The starting design is a 90-residue minibinder that lays two helices and a loop against the strands and adjoining loops of its target, a bacterial cystatin domain protein. All structures and binding outcomes here are computed predictions, with no assay behind them.

Target sequence: MSTHMVGGWSPFHELTEENKEVFAKGIEGLVGVKYSPLVVATQVVAGQNYAFFCNAEVVSPGAQPYPAMVHMFSDLDGNVGITHIERLDY

Starting binder sequence: MSNEERRYELLREILDFAKRVTVYDEDGNLIKAASTGSSLVMSNSQFSEWKRILYKIRDKSGNGDYDSSEEVEEIKEDLEDLIKSVEESN

Structure prediction before any mutation:
């Protein structure tokens, strides 16, 4: 869903097709961990902030998956980057 | 509100609660500091329960399975009980 949310973050929701494209752009080139987004929250800024709640898997035999939040920013020109990644299981 | 939306609201709630709590390992080393002004401390058993609930929230995106009201209510009750337990022990 591509909406403008006044006053803060959207609820978490399933990824729209647009959200999947943003995620793919932001994660491009990242190696070592596979992030599979489950739901996302968004915030309208000058561009858009994204918080993707992900299942994370280190690319290694026997690694157990863990929950992580992958934060991205998409500017008004459609450039996407990761702002930070937060591991949630401590 | 759908059961999936209710589950995602619980995701927001468990993450917000985590901001209020501090956790130490068995040796007394800081694992996680509260990011608010709260003085709540989780025991190791309470922290294990917090992780278990987080994993339940993560694990319910089904391969054709949908959340039932009963499943979502169970997660909600578990989270409410955990919060109460932490607050009562502090």
């Amino acid at each position: 869903m591509s909406t403008h949310m006044v006053g803060g973050w959207s609820p978490f929701h399933e990824l729209t097709e647009e959200n999947k494209e943003v995620f793919a752009k932001g994660i491009e080139g990242l190696v070592g961990v596979k992030y599979s987004p489950l739901v996302v929250a968004t915030q309208v800024v000058a561009g858009q902030n994204y918080a993707f709640f992900c299942n994370a898997e280190v690319v290694s035999p026997g690694a157990q998956p863990y929950p992580a939040m992958v934060h991205m920013f998409s500017d008004l020109d459609g450039n996407v980057g990761i702002t930070h990644i937060e591991r949630l299981d401590y | 509100m759908s059961n999936e939306e209710r589950r995602y609201e619980l995701l927001r709630e468990i993450l917000d609660f985590a901001k209020r709590v501090t956790v130490y390992d068995e040796d007394g080393n800081l694992i996680k500091a509260a990011s608010t002004g709260s003085s709540l401390v989780m025991s190791n058993s309470q922290f294990s329960e917090w992780k278990r609930i987080l994993y339940k929230i993560r694990d319910k995106s089904g391969n054709g399975d949908y959340d039932s009201s009963e499943e979502v209510e169970e997660i909600k009750e578990d989270l409410e009980d955990l919060i109460k337990s932490v607050e009562e022990s502090n």

In the binder's first helix, Tyr8, Leu11 and Arg12 gather around target Phe12, while Glu4 lies near target Glu14. In the second, Leu54, Tyr55 and Arg58 cover a patch that includes target Phe53 and Pro67. Binder Phe47 and the loop residue Lys32 meet the target's last residue, Tyr90. This design is the current lead at the outset.

## Candidate 1: position 11

With phenylalanine in place of Leu11, predicted binding is much weaker. Leucine rests against target Phe12 and Phe53, whereas the variant cannot be placed reliably on the target. A rigid ring may be too bulky for this space.

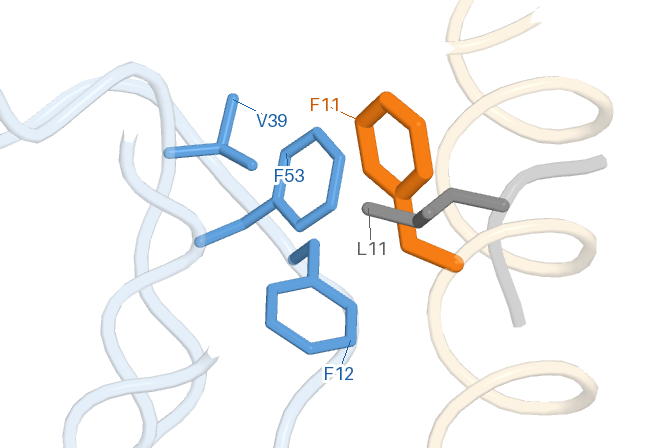
Phenylalanine in place of Leu11 beside target Phe12, Val39 and Phe53, with the old side chain gray, the new one orange and target residues blue. Only one of the repeated predictions is pictured each time, with dashes for its possible hydrogen bonds; the description keeps to bonds found in a majority of the models.

## Candidate 2: positions 11 and 47

Tyrosine in place of Leu11 and aspartate in place of Phe47 are together predicted to destabilize the complex. Tyrosine keeps leucine's partners and reaches target Val39, but aspartate only grazes target Tyr90, and binder Arg12 and Arg58 lose hydrogen bonds. Either replacement could be responsible.

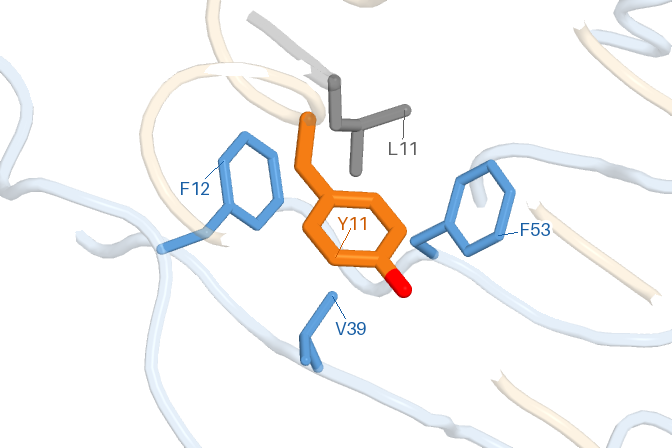
Tyrosine in place of Leu11, with target Phe12, Val39 and Phe53.

## Candidate 3: positions 12 and 32

For valine in place of Arg12 and methionine in place of Lys32, the predicted effect is strongly negative. No dependable binding arrangement emerges. Valine cannot reproduce arginine's hydrogen bond to the backbone of target Ser10, a plausible cost, although the change beside target Tyr90 may also contribute.

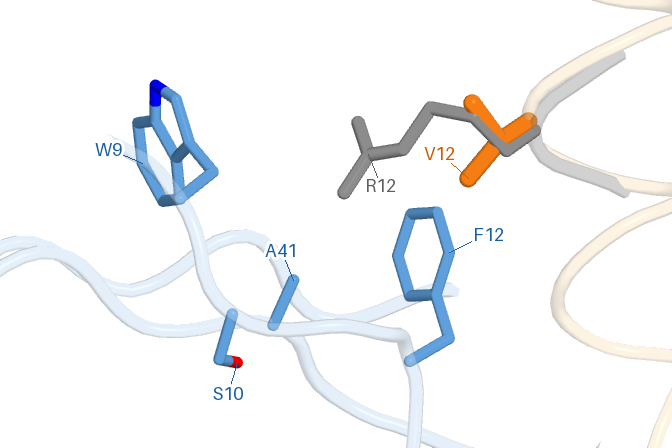
Valine in place of Arg12, overlaid on the current lead's pose, with target Trp9, Ser10 and Phe12.

## Candidate 4: position 50

Isoleucine in place of Trp50 makes predicted binding much weaker. This second-helix tryptophan only brushes target Leu88 and Tyr90, yet the variant has no convincing placement. Such light contacts do not explain the loss.

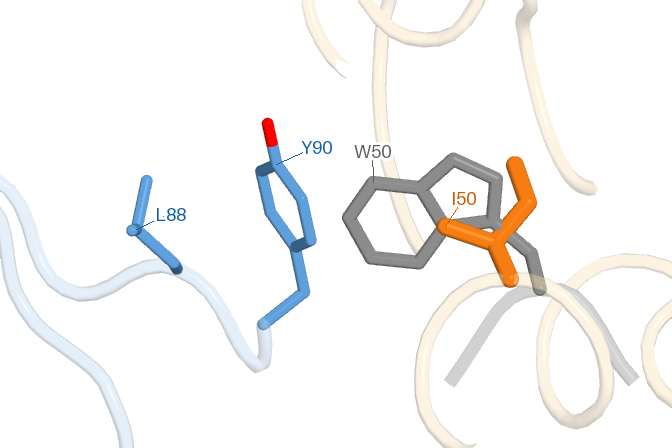
Isoleucine in place of Trp50, overlaid on the current lead's pose, with target Leu88 and Tyr90.

## Candidate 5: position 11

Lysine in place of Leu11 is predicted to destabilize the complex greatly. The binder's position becomes uncertain, probably because burying a charge against target Phe12 and Phe53 is costly.

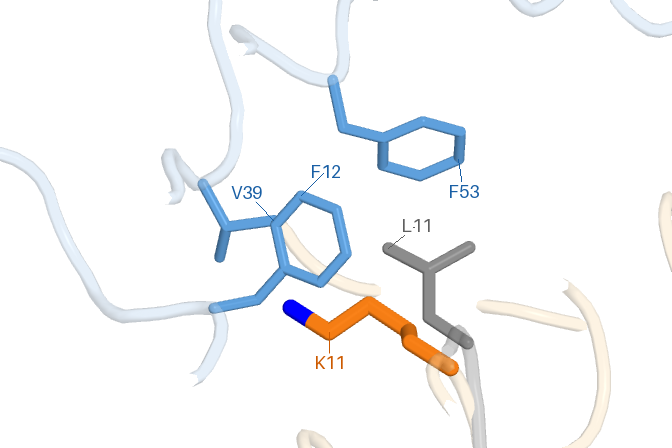
Lysine in place of Leu11, overlaid on the current lead's pose, with target Phe12, Val39 and Phe53.

## Candidate 6: positions 50 and 61

With tyrosine in place of Trp50 and isoleucine in place of Ser61, predicted binding is much stronger, and this becomes the current lead. Tyrosine hydrogen-bonds to the backbone of target Leu88. Serine hardly reached target Leu38, but isoleucine settles against Leu38, Val39 and Phe53 on the target's strands. Both the new bond and the covering of this nonpolar patch could help, and their shares cannot be separated.

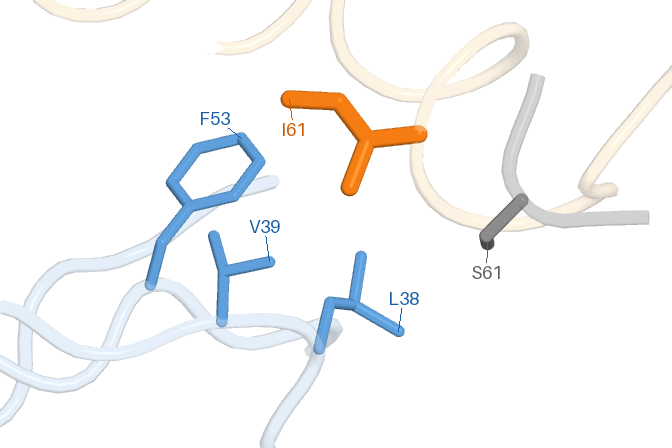
Isoleucine in place of Ser61, with target Leu38, Val39 and Phe53.

## Candidate 7: position 61

Valine in place of Ile61 leaves predicted binding about the same. The shorter branched side chain gives up target Leu38 but keeps Val39 and Phe53, suggesting that this much coverage suffices. Isoleucine stays.

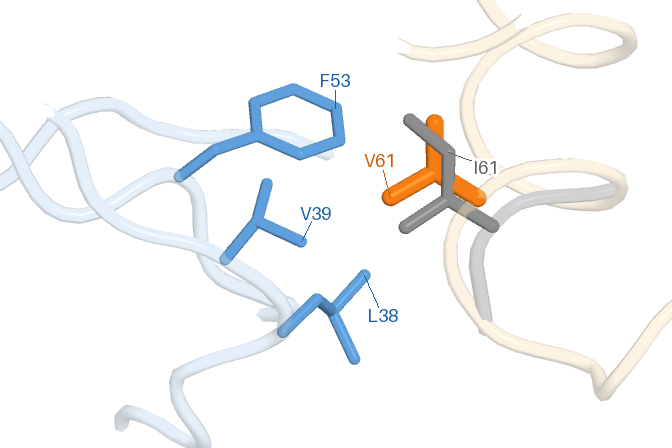
Valine in place of Ile61, with target Leu38, Val39 and Phe53.

## Candidate 8: position 47

Arginine in place of Phe47 has a positive predicted effect and is carried forward. Packing against target Tyr90 gives way to a hydrogen bond with its backbone. A long, positively charged donor may suit the exposed oxygens at the end of the target chain.

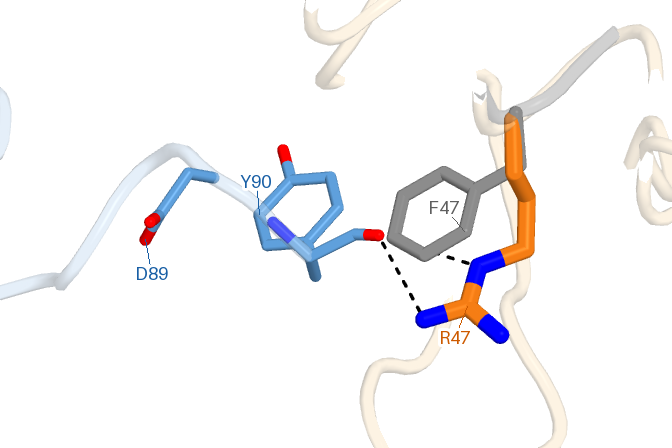
Arginine in place of Phe47, with target Asp89 and Tyr90.

## Candidate 9: positions 11 and 54

Isoleucine in place of Leu11, with tyrosine in place of Leu54, gives much weaker predicted binding. Isoleucine retains target Phe12 and Phe53, tyrosine trades target Asp89 for Phe53, and binder Leu15 loses target Leu88. Altered branching or added bulk may disturb how the helices sit, but neither is tested alone.

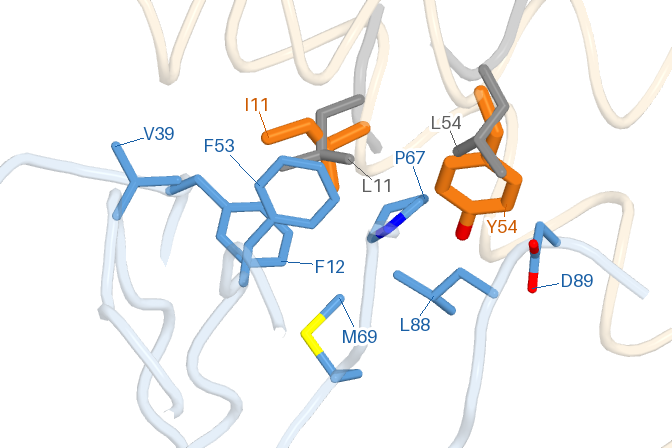
Isoleucine in place of Leu11 and tyrosine in place of Leu54, with target residues including Phe12, Phe53, Pro67 and Leu88.

## Candidate 10: positions 4 and 62

With lysine in place of both Glu4 and Gly62, the predicted effect is neutral, and neither is kept. Lys4 turns a like-charge pairing with target Glu14 into a salt bridge, and Lys62 leans on target Leu38, which glycine scarcely met. These favorable-looking contacts leave the lack of gain unexplained.

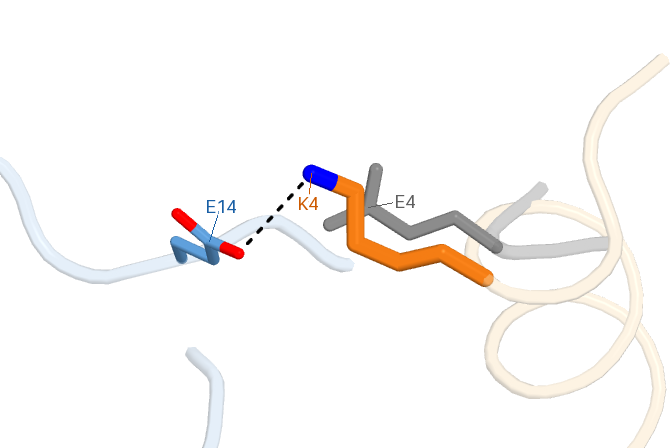
Lysine in place of Glu4, with target Glu14.

## Candidate 11: positions 12 and 18

Isoleucine in place of Arg12 and tryptophan in place of Ala18 leave predicted binding essentially unchanged. Isoleucine keeps target Phe12 but loses the bond to target Ser10. Tryptophan, like alanine, touches target Tyr90, and adds packing on target Leu88 and a hydrogen bond to the backbone of target Arg87. Gains and losses may cancel, and the current lead stands.

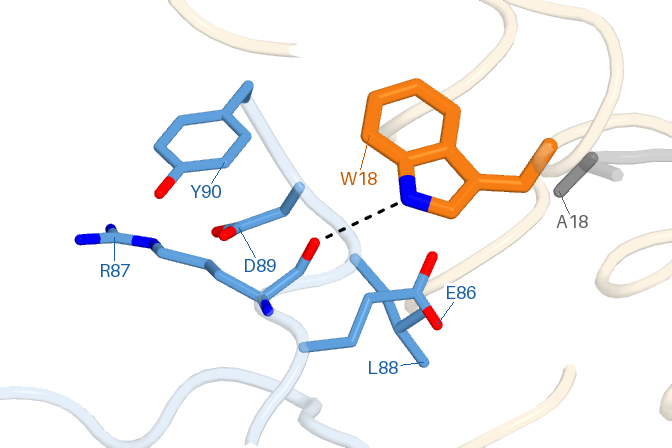
Tryptophan in place of Ala18, with target Arg87, Leu88 and Tyr90.

## Candidate 12: positions 32 and 50

Leucine in place of both Lys32 and Tyr50 is predicted to destabilize the complex. Both positions still meet target Tyr90, but the hydrogen bond to the backbone of target Leu88 disappears. That loss is a reasonable suspect, though the loop replacement and shifts in nearby packing could also matter.

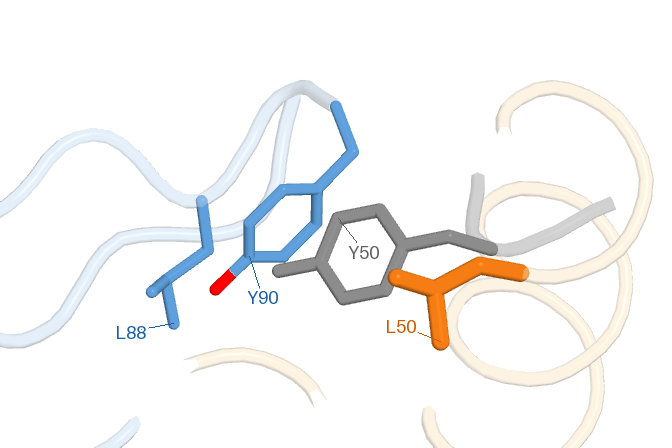
Leucine in place of Tyr50, with target Leu88 and Tyr90.

## Candidate 13: position 11

Tyrosine in place of Leu11, now on its own, has a strongly negative predicted effect. The ring gains target Val39, while binder Ile61 loses that same partner and binder Arg58 loses target Leu38. The larger side chain seems to win its contact by crowding its neighbors.

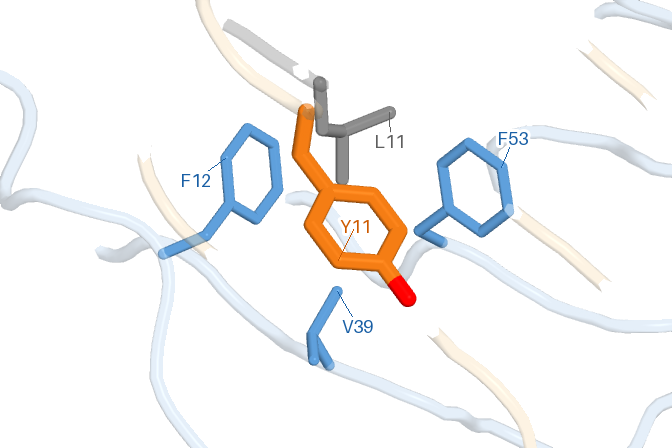
Tyrosine in place of Leu11, beside target Phe12, Val39 and Phe53.

## Candidate 14: positions 4 and 7

Lysine in place of Glu4 and valine in place of Arg7 are predicted to stabilize the complex, and both join the current lead. Lys4 again forms a salt bridge with target Glu14, while position 7 has no lasting target contact before or after. Since the same bridge brought no net gain in candidate 10, the accompanying replacement appears to matter. Removing Arg7 may ease repulsion with Lys4, one helical turn away.

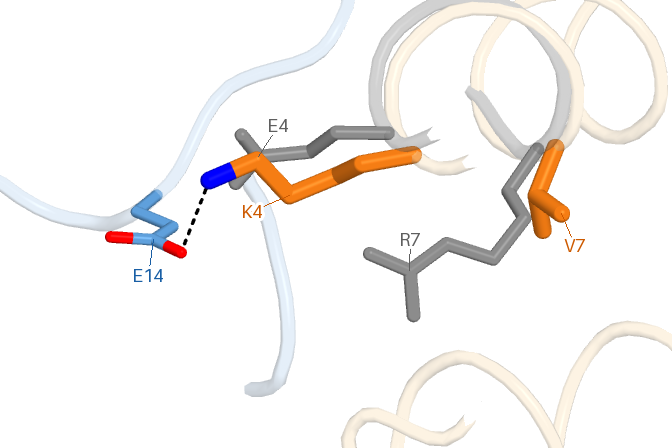
Lysine in place of Glu4 and valine in place of Arg7, with target Glu14.

## Candidate 15: positions 18 and 62

With glycine in place of Ala18 and lysine in place of Gly62, predicted binding holds level, and neither is adopted. The backbone of Gly18 hydrogen-bonds to target Tyr90, as does binder Tyr50, and Lys62 reaches target Leu38. Losing alanine's packing and the bond from binder Arg58 to the backbone of target Pro65 may offset these gains.

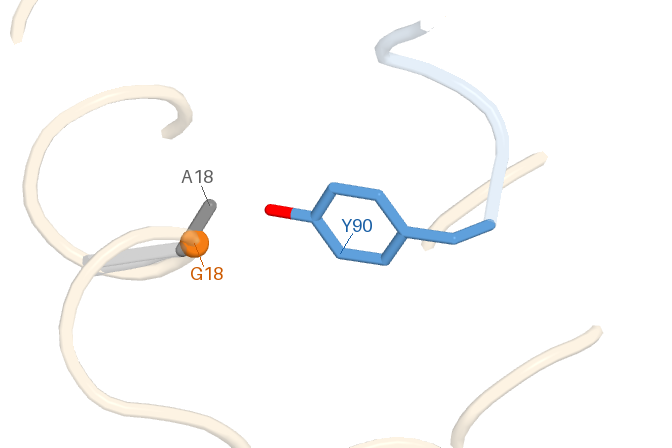
Glycine in place of Ala18, with target Tyr90.

## Candidate 16: positions 8 and 11

Lysine in place of Tyr8 and glutamine in place of Leu11 make predicted binding far weaker. Tyrosine lay against target Phe12, His13 and Val39, which lysine merely skims. Glutamine keeps leucine's partners but brings a polar amide to them, and binder Arg12 loses its hold on target Ser10 and Phe12. Together the replacements probably undermine the first helix's nonpolar face.

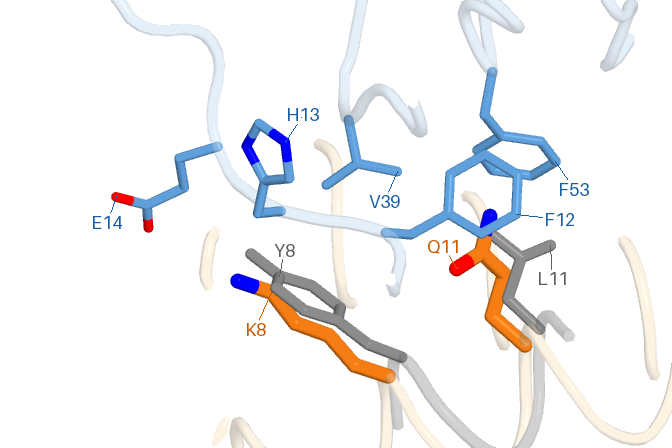
Lysine in place of Tyr8 and glutamine in place of Leu11, with target Phe12, His13, Val39 and Phe53.

## Candidate 17: position 51

Histidine in place of Lys51 has little predicted effect, so lysine remains. Histidine preserves the packing on target Asp89 and Tyr90 and adds hydrogen bonds to their backbones. Those bonds may do little more than replace bonds to water.

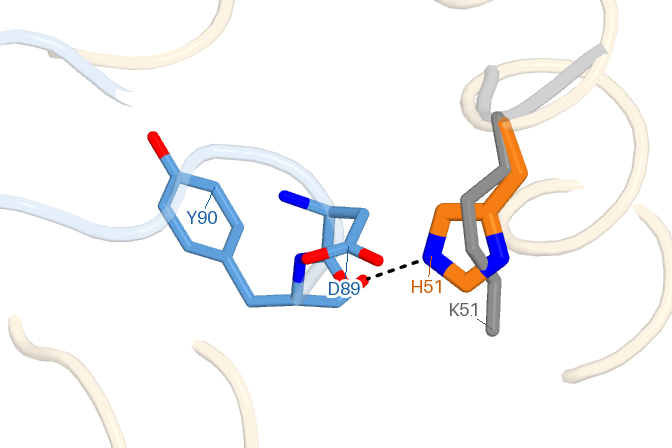
Histidine in place of Lys51, with target Asp89 and Tyr90.

## The resulting design

The best design overall is candidate 14, which carries Lys4, Val7, Arg47, Tyr50 and Ile61. Its predicted binding is much stronger than the starting design's, and its interface is modelled with confidence.

Final binder sequence: MSNKERVYELLREILDFAKRVTVYDEDGNLIKAASTGSSLVMSNSQRSEYKRILYKIRDKIGNGDYDSSEEVEEIKEDLEDLIKSVEESN

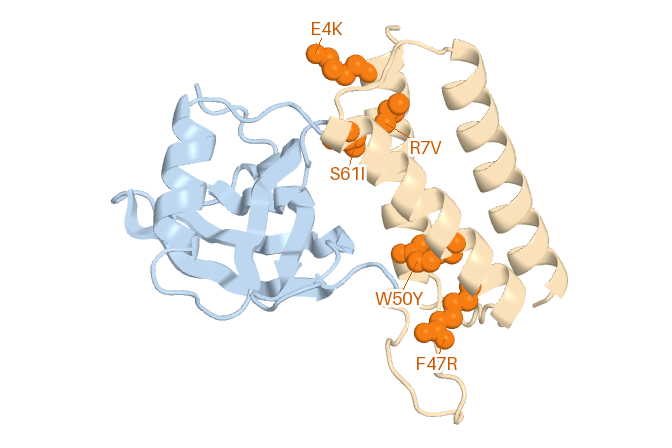
The whole final complex, with the target pale blue, the binder pale orange and side chains that differ from the start as orange spheres.

The predictions favor a closely fitted nonpolar face over target Phe12, Val39 and Phe53, supplied by binder Tyr8, Leu11 and either isoleucine or valine at 61. Binder Leu15 and Leu54 extend that face to target Leu88.

Around it, they favor hydrogen-bond donors that reach the backbone of the target's tail, as binder Arg47 and Tyr50 do, with Arg12, Tyr55 and Arg58 supplying further polar links. Lysine at binder position 4, opposite target Glu14, is favored when paired with valine at 7.

The clearest thing to avoid is a ring or a lysine at binder position 11, where every candidate lacking leucine fares worse. Branched aliphatic side chains at 50 also look unfavorable, as do lysine at 8 and tyrosine at 54, though those last two appear only alongside changes to Leu11.